# Fitting a nanobody to a phosphotransferase EIIA surface

This site asks a binder to cover two kinds of surface at once: a helix face where aliphatic side chains lie among polar ones, and an adjoining patch of tyrosine, histidine and arginine. The problem is to bury nonpolar surface without leaving polar groups stranded. The target is the ascorbate-specific PTS system EIIA component from Bifidobacteriaceae.

Target sequence: MSYFQPNGMLYVDQVSDWREAVDLVTRPLLDAGTIERGYVDAIKTSIASPGGTYIDLGGGVALAHARPESGVVSTSLSVLRVGKPFLLADDEAHPINTMFCLAAKDSNAHIDLMQSLALLLTDSGKLAALNASSNVDELAAALA

Starting nanobody: EVQLVESGGGLVQAGGSLRLSCVASGIDIEKHATAWYRQPPGNERDWVATIFGEKTFYADSVKGRFTVSRDNAKNTLYLQMNSLEPEDTATYYCWDFWDIIWGQGTLVTVSS

Backbone model:
Amino acid sequence: MSYFQPNGMLYVDQVSDWREAVDLVTRPLLDAGTIERGYVDAIKTSIASPGGTYIDLGGGVALAHARPESGVVSTSLSVLRVGKPFLLADDEAHPINTMFCLAAKDSNAHIDLMQSLALLLTDSGKLAALNASSNVDELAAALA
Amino acid sequence: EVQLVESGGGLVQAGGSLRLSCVASGIDIEKHATAWYRQPPGNERDWVATIFGEKTFYADSVKGRFTVSRDNAKNTLYLQMNSLEPEDTATYYCWDFWDIIWGQGTLVTVSS
């Protein structure tokens, strides 16, 4: 919650594929220096690997994360809302409209971030507001 | 080396119960978000239940029937499955969100 970076809430109408979604959601963290390129590469490798669609948390929400030794500098969070859903790993069973990027420096920070995300996903009002958002201001309001 | 080893699967009649275990080594399971997933024959892995901190969360299909829990002294994650249905037939996997690692799985077959 308090881990969002400046400009870490993004909205776009569409992406060309899931790899572009990962590039977009990780950019604010790269720009802030809270992650390194290796972290972005690790996320893409994980999604492309067998079973990598496990990060589809339901409700159109996916969690982009990898091991911290791949390139987490400091704990940080970003989110990308996409107007036209994209397919995670090009898999028709996994349409995504919101991707969170979670970079946790240690396991305590990781569990804090996961708890915040789980609360959002189990709150039908917040999830509905998230799915209806069509710009950064509405996205930020839905996540408040 | 981090390892997750599931056990407790087997054949059970519909309406029955079964308790799965996932023994972790190389990590402190208390400090990690961990979960159970299942893969029905010929299908993708589906999320079942997650435990982290003192919070538990369940897929709608298992709410009220399944309970996830943790024994920190034994470094073990559990899934208590009650009122089993044939649709619960799957290989069940333990998952650690922090280490990005799966167990080998344990097969549960629910006969009608």

All structures and binding effects here are computed, not measured. Numbering is sequential along each chain and follows no antibody scheme.

In the starting model, the binder's CDR2 lays Phe52 and Phe57 along the target helix from Ile111 to Thr122. CDR3 covers the patch around target Tyr54, His65 and Arg67, with framework residues Tyr37 and Trp102 also meeting target Tyr54. Each mutant is made from, and compared with, the best design so far, which we call the baseline.

## p.Gly53Leu

The p.Gly53Leu mutation is likely a setback for predicted binding. Binder Gly53, in CDR2, only grazes target Gln115, and with leucine there the complex cannot be modelled confidently. The loop may lack room for a side chain or need glycine's backbone freedom. Glycine stays.

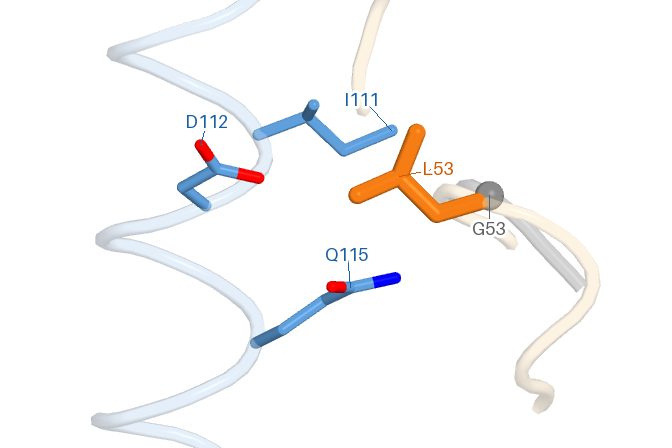
The p.Gly53Leu mutant is laid onto the earlier pose near target Ile111, Asp112 and Gln115, with the old residue gray, the new one orange and target residues blue. These views use one predicted model apiece and draw its polar contacts as dashes; only those that persist from model to model count as bonds in the text.

## p.Phe97Ser

Predicted affinity goes down with p.Phe97Ser. In CDR3, Phe97 rests against target Tyr54 and His65, while the serine mutant has no reliable placement. A small hydroxyl side chain probably cannot replace the broad surface that phenylalanine offers those rings, and the baseline stands.

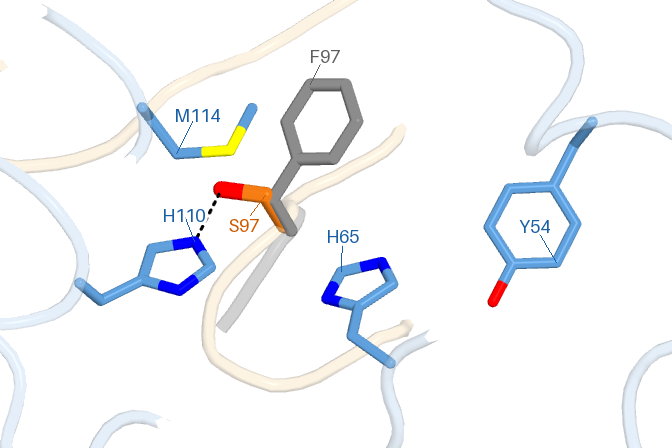
The p.Phe97Ser mutation is shown with target Tyr54, His65, His110 and Met114.

## p.Phe57Leu

Per the model, binding after p.Phe57Leu moves upward from the baseline. The CDR2 phenylalanine lies on target Ala118 and Thr122, whereas leucine meets Leu121 and Thr122. A smaller, branched side chain may nest better against this end of the helix while remaining hydrophobic. The mutation is carried forward.

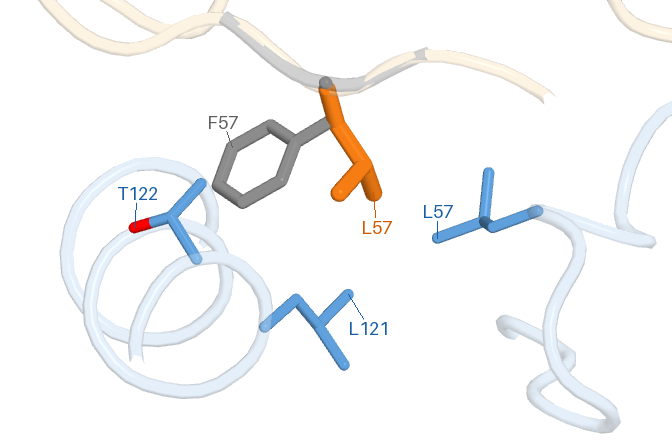
For p.Phe57Leu, the old binder is laid onto the new pose beside target Leu57, Leu121 and Thr122.

## p.Phe52His

The predicted outcome of p.Phe52His for target engagement is a large loss. In the baseline, CDR2 Phe52 covers target Met114 and Ala118; with histidine, no dependable complex emerges. Histidine keeps a ring but adds nitrogens that need hydrogen-bond partners, which these nonpolar neighbours probably supply poorly. The mutation is dropped.

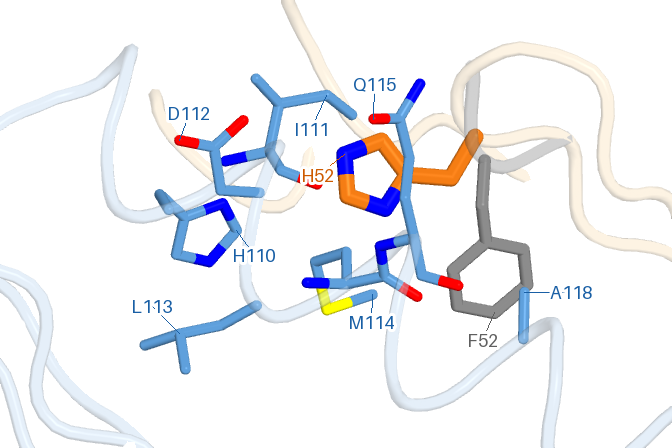
The p.Phe52His mutant is laid onto the earlier pose, with target residues including Ile111, Met114, Gln115 and Ala118.

## p.Ile100His

The model makes p.Ile100His a likely improvement. In CDR3, Ile100 contacts only target Arg67, while histidine spreads across His65, Ala66 and Arg67. Nearby, the backbone hydrogen bond to target Arg67 passes from binder Trp98 to Asp99, and Asp99 loses its salt bridge to that arginine. A flat, polar ring plausibly suits this polar patch well enough to offset the loss. His100 joins the baseline.

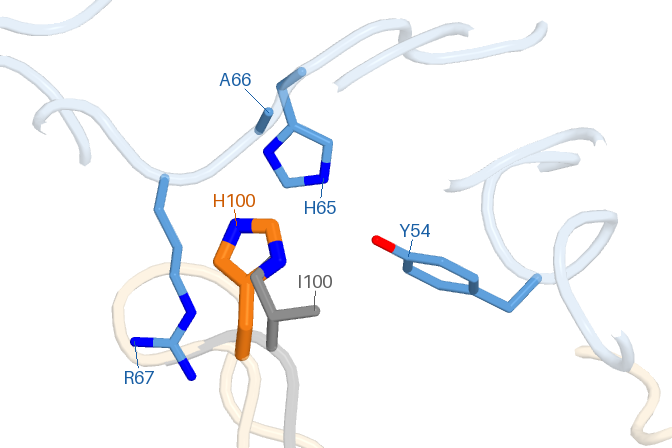
The p.Ile100His mutation is shown with target Tyr54, His65, Ala66 and Arg67.

## p.Thr56Ser

Computed affinity is about flat with p.Thr56Ser. Either side chain at this CDR2 position only brushes target Thr122, so threonine's extra methyl group seems to contribute little. The baseline keeps threonine.

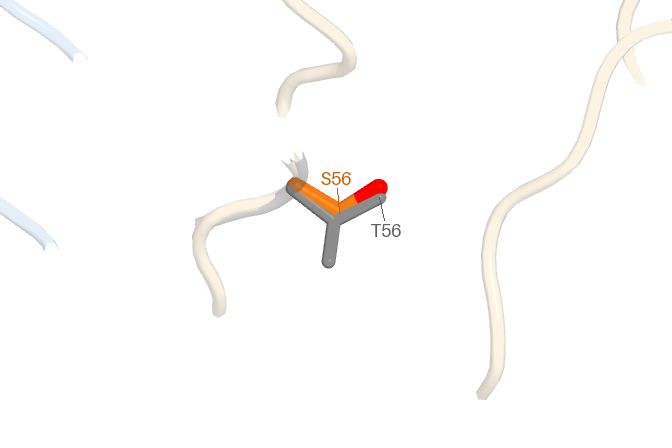
The p.Thr56Ser mutation has no target residue close enough to be drawn.

## p.Phe97Ile

Modelled binding moves sharply downward after p.Phe97Ile. In the current baseline, binder Phe97 sits among target Leu57, Leu63, His65 and Met114, and the isoleucine mutant cannot be placed with confidence. Since both serine and isoleucine fare worse, this largely nonpolar pocket seems to need the ring's reach and shape as well as hydrophobicity. Phenylalanine stays.

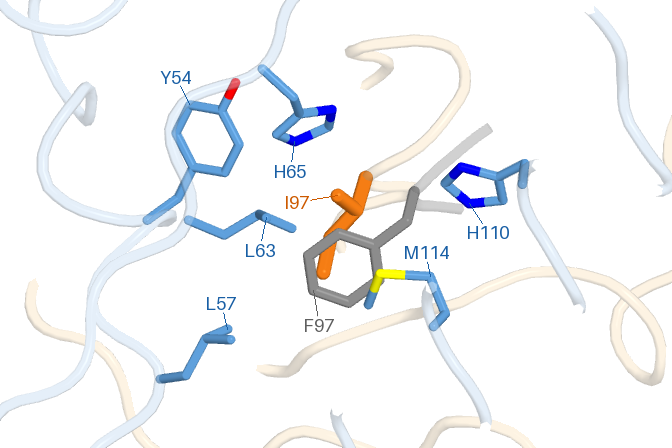
The p.Phe97Ile mutation is shown among target Tyr54, Leu57, Leu63, His65, His110 and Met114.

## p.Trp95Ile

For p.Trp95Ile, the computed outcome is a loss of engagement. Both side chains at this CDR3 position touch target Tyr54. In the mutant, binder Phe97 also meets that tyrosine and His100 hydrogen-bonds to it, while binder Leu57 replaces Lys55 against target Ala118. These gains apparently do not make up for the broad indole face, and tryptophan is retained.

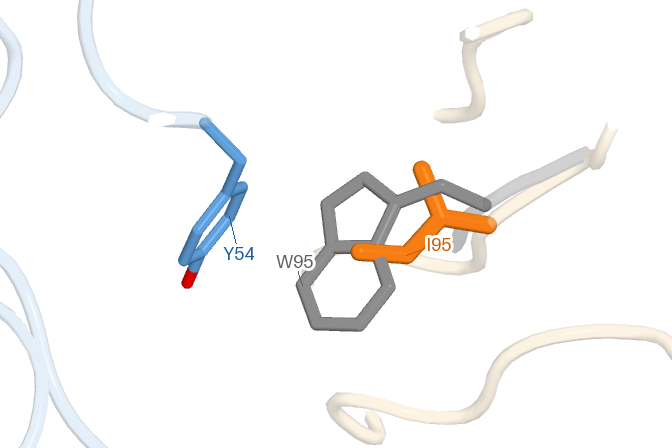
The p.Trp95Ile mutation is shown beside target Tyr54.

## p.His32Met

In the prediction, p.His32Met is likely a setback. This CDR1 position hardly reaches target Ile111 with either side chain, and the mutant gains a hydrogen bond from binder His100 to target His65. The contacts do not explain the decline. The baseline is unchanged.

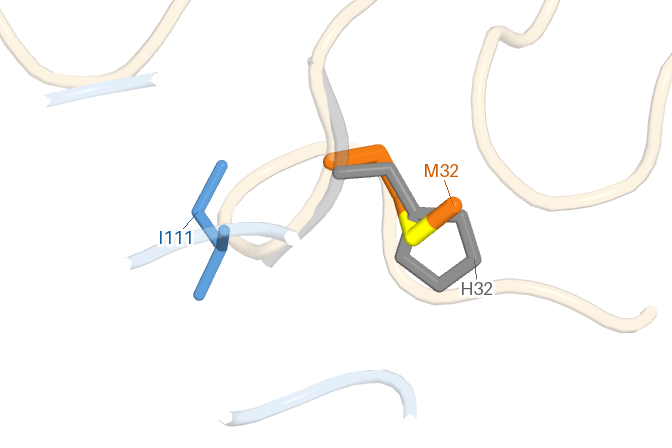
The p.His32Met mutation is shown near target Ile111.

## p.Ala33Tyr

Predicted affinity falls steeply with p.Ala33Tyr. In CDR1, Ala33 sits against target Met114. Tyrosine keeps that contact, adds Ile111 and hydrogen-bonds to the target backbone at Ile111 and Gln115, while binder Lys55 loses target Ala118. Despite the added contacts, fitting so large a ring may disturb how the binder sits on the helix. Alanine stays.

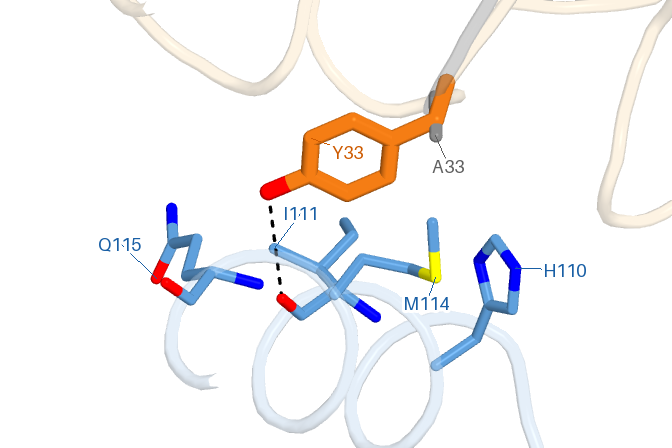
The p.Ala33Tyr mutation is shown with target His110, Ile111, Met114 and Gln115.

## p.Ala33Trp

Per the model, binding after p.Ala33Trp moves far below the baseline. Where alanine's methyl group meets target Met114, tryptophan leaves no trustworthy arrangement to inspect. Together with the tyrosine result, this suggests a space too tight for a large aromatic, and the mutation is discarded.

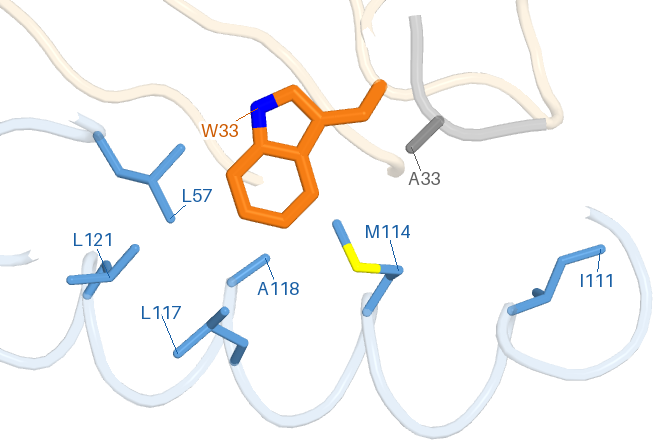
The p.Ala33Trp mutation is shown with target residues including Leu57, Ile111, Met114 and Ala118.

## p.Lys55Val

The expected outcome of p.Lys55Val is improved engagement. In CDR2, Lys55 lies against target Ala118 and Leu119; valine keeps both and adds Gln115. The backbone of binder Glu54 gains a hydrogen bond to target Gln115, and binder Leu57 picks up Ala118, although His100 loses contact with target His65. Valine probably covers this nonpolar stretch without the cost of confining a long, charged chain. This mutant becomes the baseline.

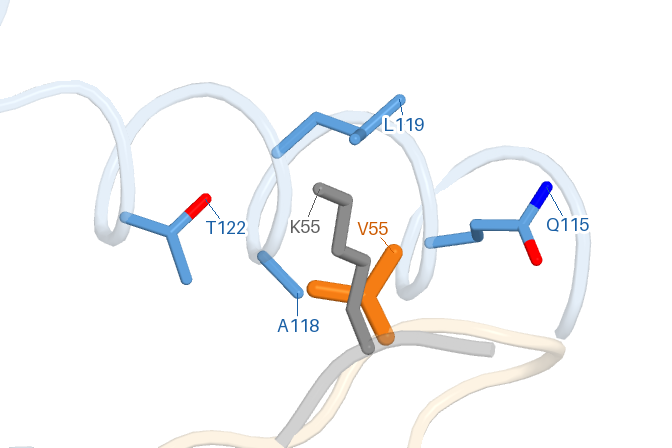
The p.Lys55Val mutation is shown with target Gln115, Ala118, Leu119 and Thr122.

## p.Gly53His

The p.Gly53His mutation is likely a large setback for modelled binding. Glycine scarcely touches target Ile111 and Gln115, whereas histidine presses against both. Binder Phe52 also reaches Gln115, but the Glu54 backbone loses its hydrogen bond to that residue. As with leucine, a bulky side chain may distort the loop's approach to the helix. Glycine is kept.

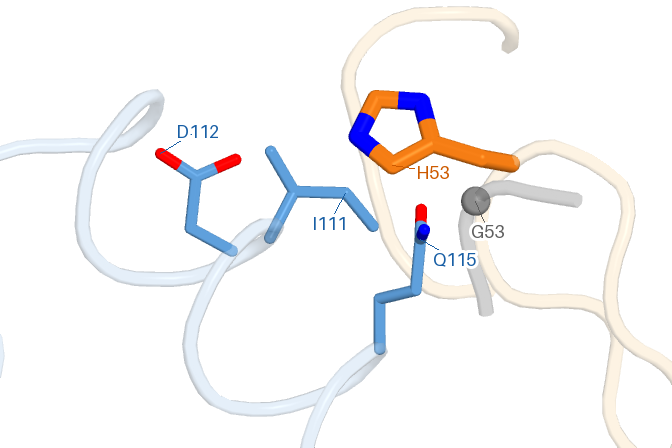
The p.Gly53His mutation is shown with target Ile111, Asp112 and Gln115.

## p.Leu57Val

Computed affinity goes down with p.Leu57Val. At this binder position, valine touches the same target residues as leucine: Ala118, Leu121 and Thr122. Binder Phe52 and His100 even gain contacts with target Gln115 and His65, respectively. Those contacts leave the loss unexplained, though the shorter valine may fill the space less snugly. Leucine stays.

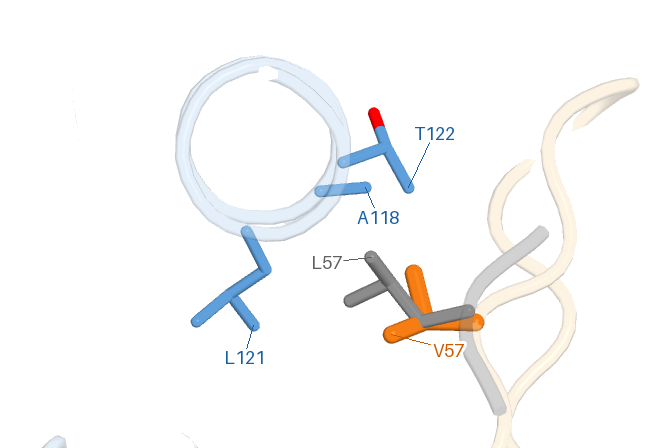
The binder's p.Leu57Val mutation is shown with target Ala118, Leu121 and Thr122.

## p.Phe52Val

Modelled binding moves upward after p.Phe52Val. Phenylalanine covers target Met114 and Ala118, while valine engages Ile111, Met114 and Gln115. Binder His100 regains target His65, but Glu54 loses its backbone hydrogen bond to target Gln115, and binder Leu57 leaves Ala118. Set beside the histidine result, this suggests that position 52 needs nonpolar character more than a ring. Valine is carried forward.

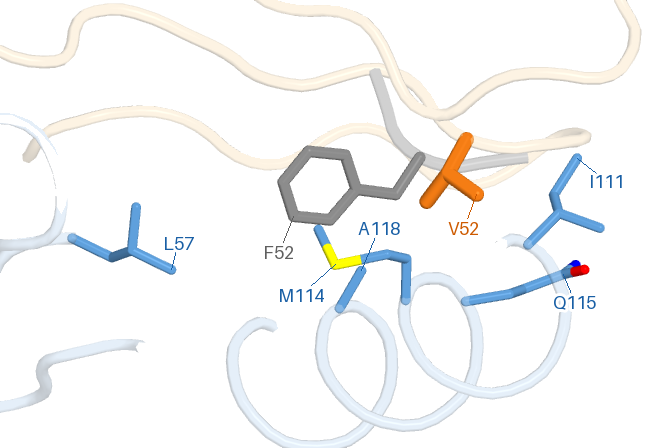
The p.Phe52Val mutation is shown with target Leu57, Ile111, Met114, Gln115 and Ala118.

## p.Phe52Val + p.Lys55Val + p.Phe57Leu + p.Ile100His

This combination is the best design of the run. It is predicted to bind far better than the starting nanobody, and its interface is modelled with confidence.

Final sequence: EVQLVESGGGLVQAGGSLRLSCVASGIDIEKHATAWYRQPPGNERDWVATIVGEVTLYADSVKGRFTVSRDNAKNTLYLQMNSLEPEDTATYYCWDFWDHIWGQGTLVTVSS

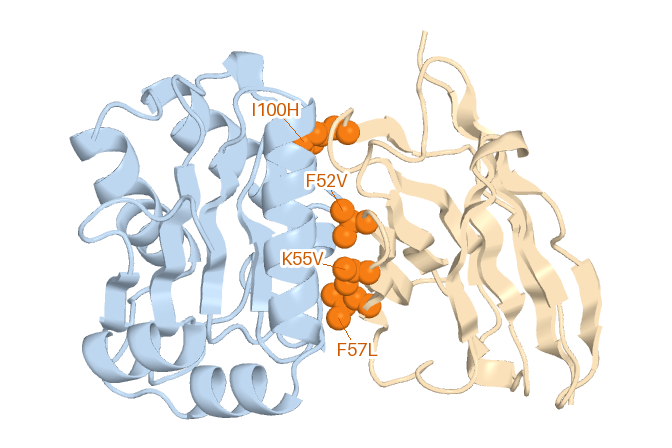
The whole final complex is shown with the target pale blue, the binder pale orange and the side chains that differ from the start as orange spheres.

## What this target wants from a binder

Along the target helix, the predictions favor aliphatic binder side chains matched to the space: Ala33 against Met114, Val52 against Ile111, Met114 and Gln115, Val55 against Gln115, Ala118 and Leu119, and Leu57 against Leu121 and Thr122.

On the adjoining patch they favor rings: binder Trp95 on target Tyr54, Phe97 among Leu63, His65 and Met114, and the polar His100 across His65, Ala66 and Arg67. Other binder residues contribute in the model but are untested here. Tyr37 and Trp102 meet target Tyr54, Trp47 meets target Leu57, Trp98 covers target Pro68, Asp106, Ser107 and His110, and the Asp99 backbone hydrogen-bonds to target Arg67.

The predictions disfavor bulk at binder positions 33 and 53, histidine at 52, methionine at 32, shortening Leu57 to valine, and removing the aromatic rings at 95 and 97. They appear to reward a side chain's fit in size and polarity more than any extra contacts it brings.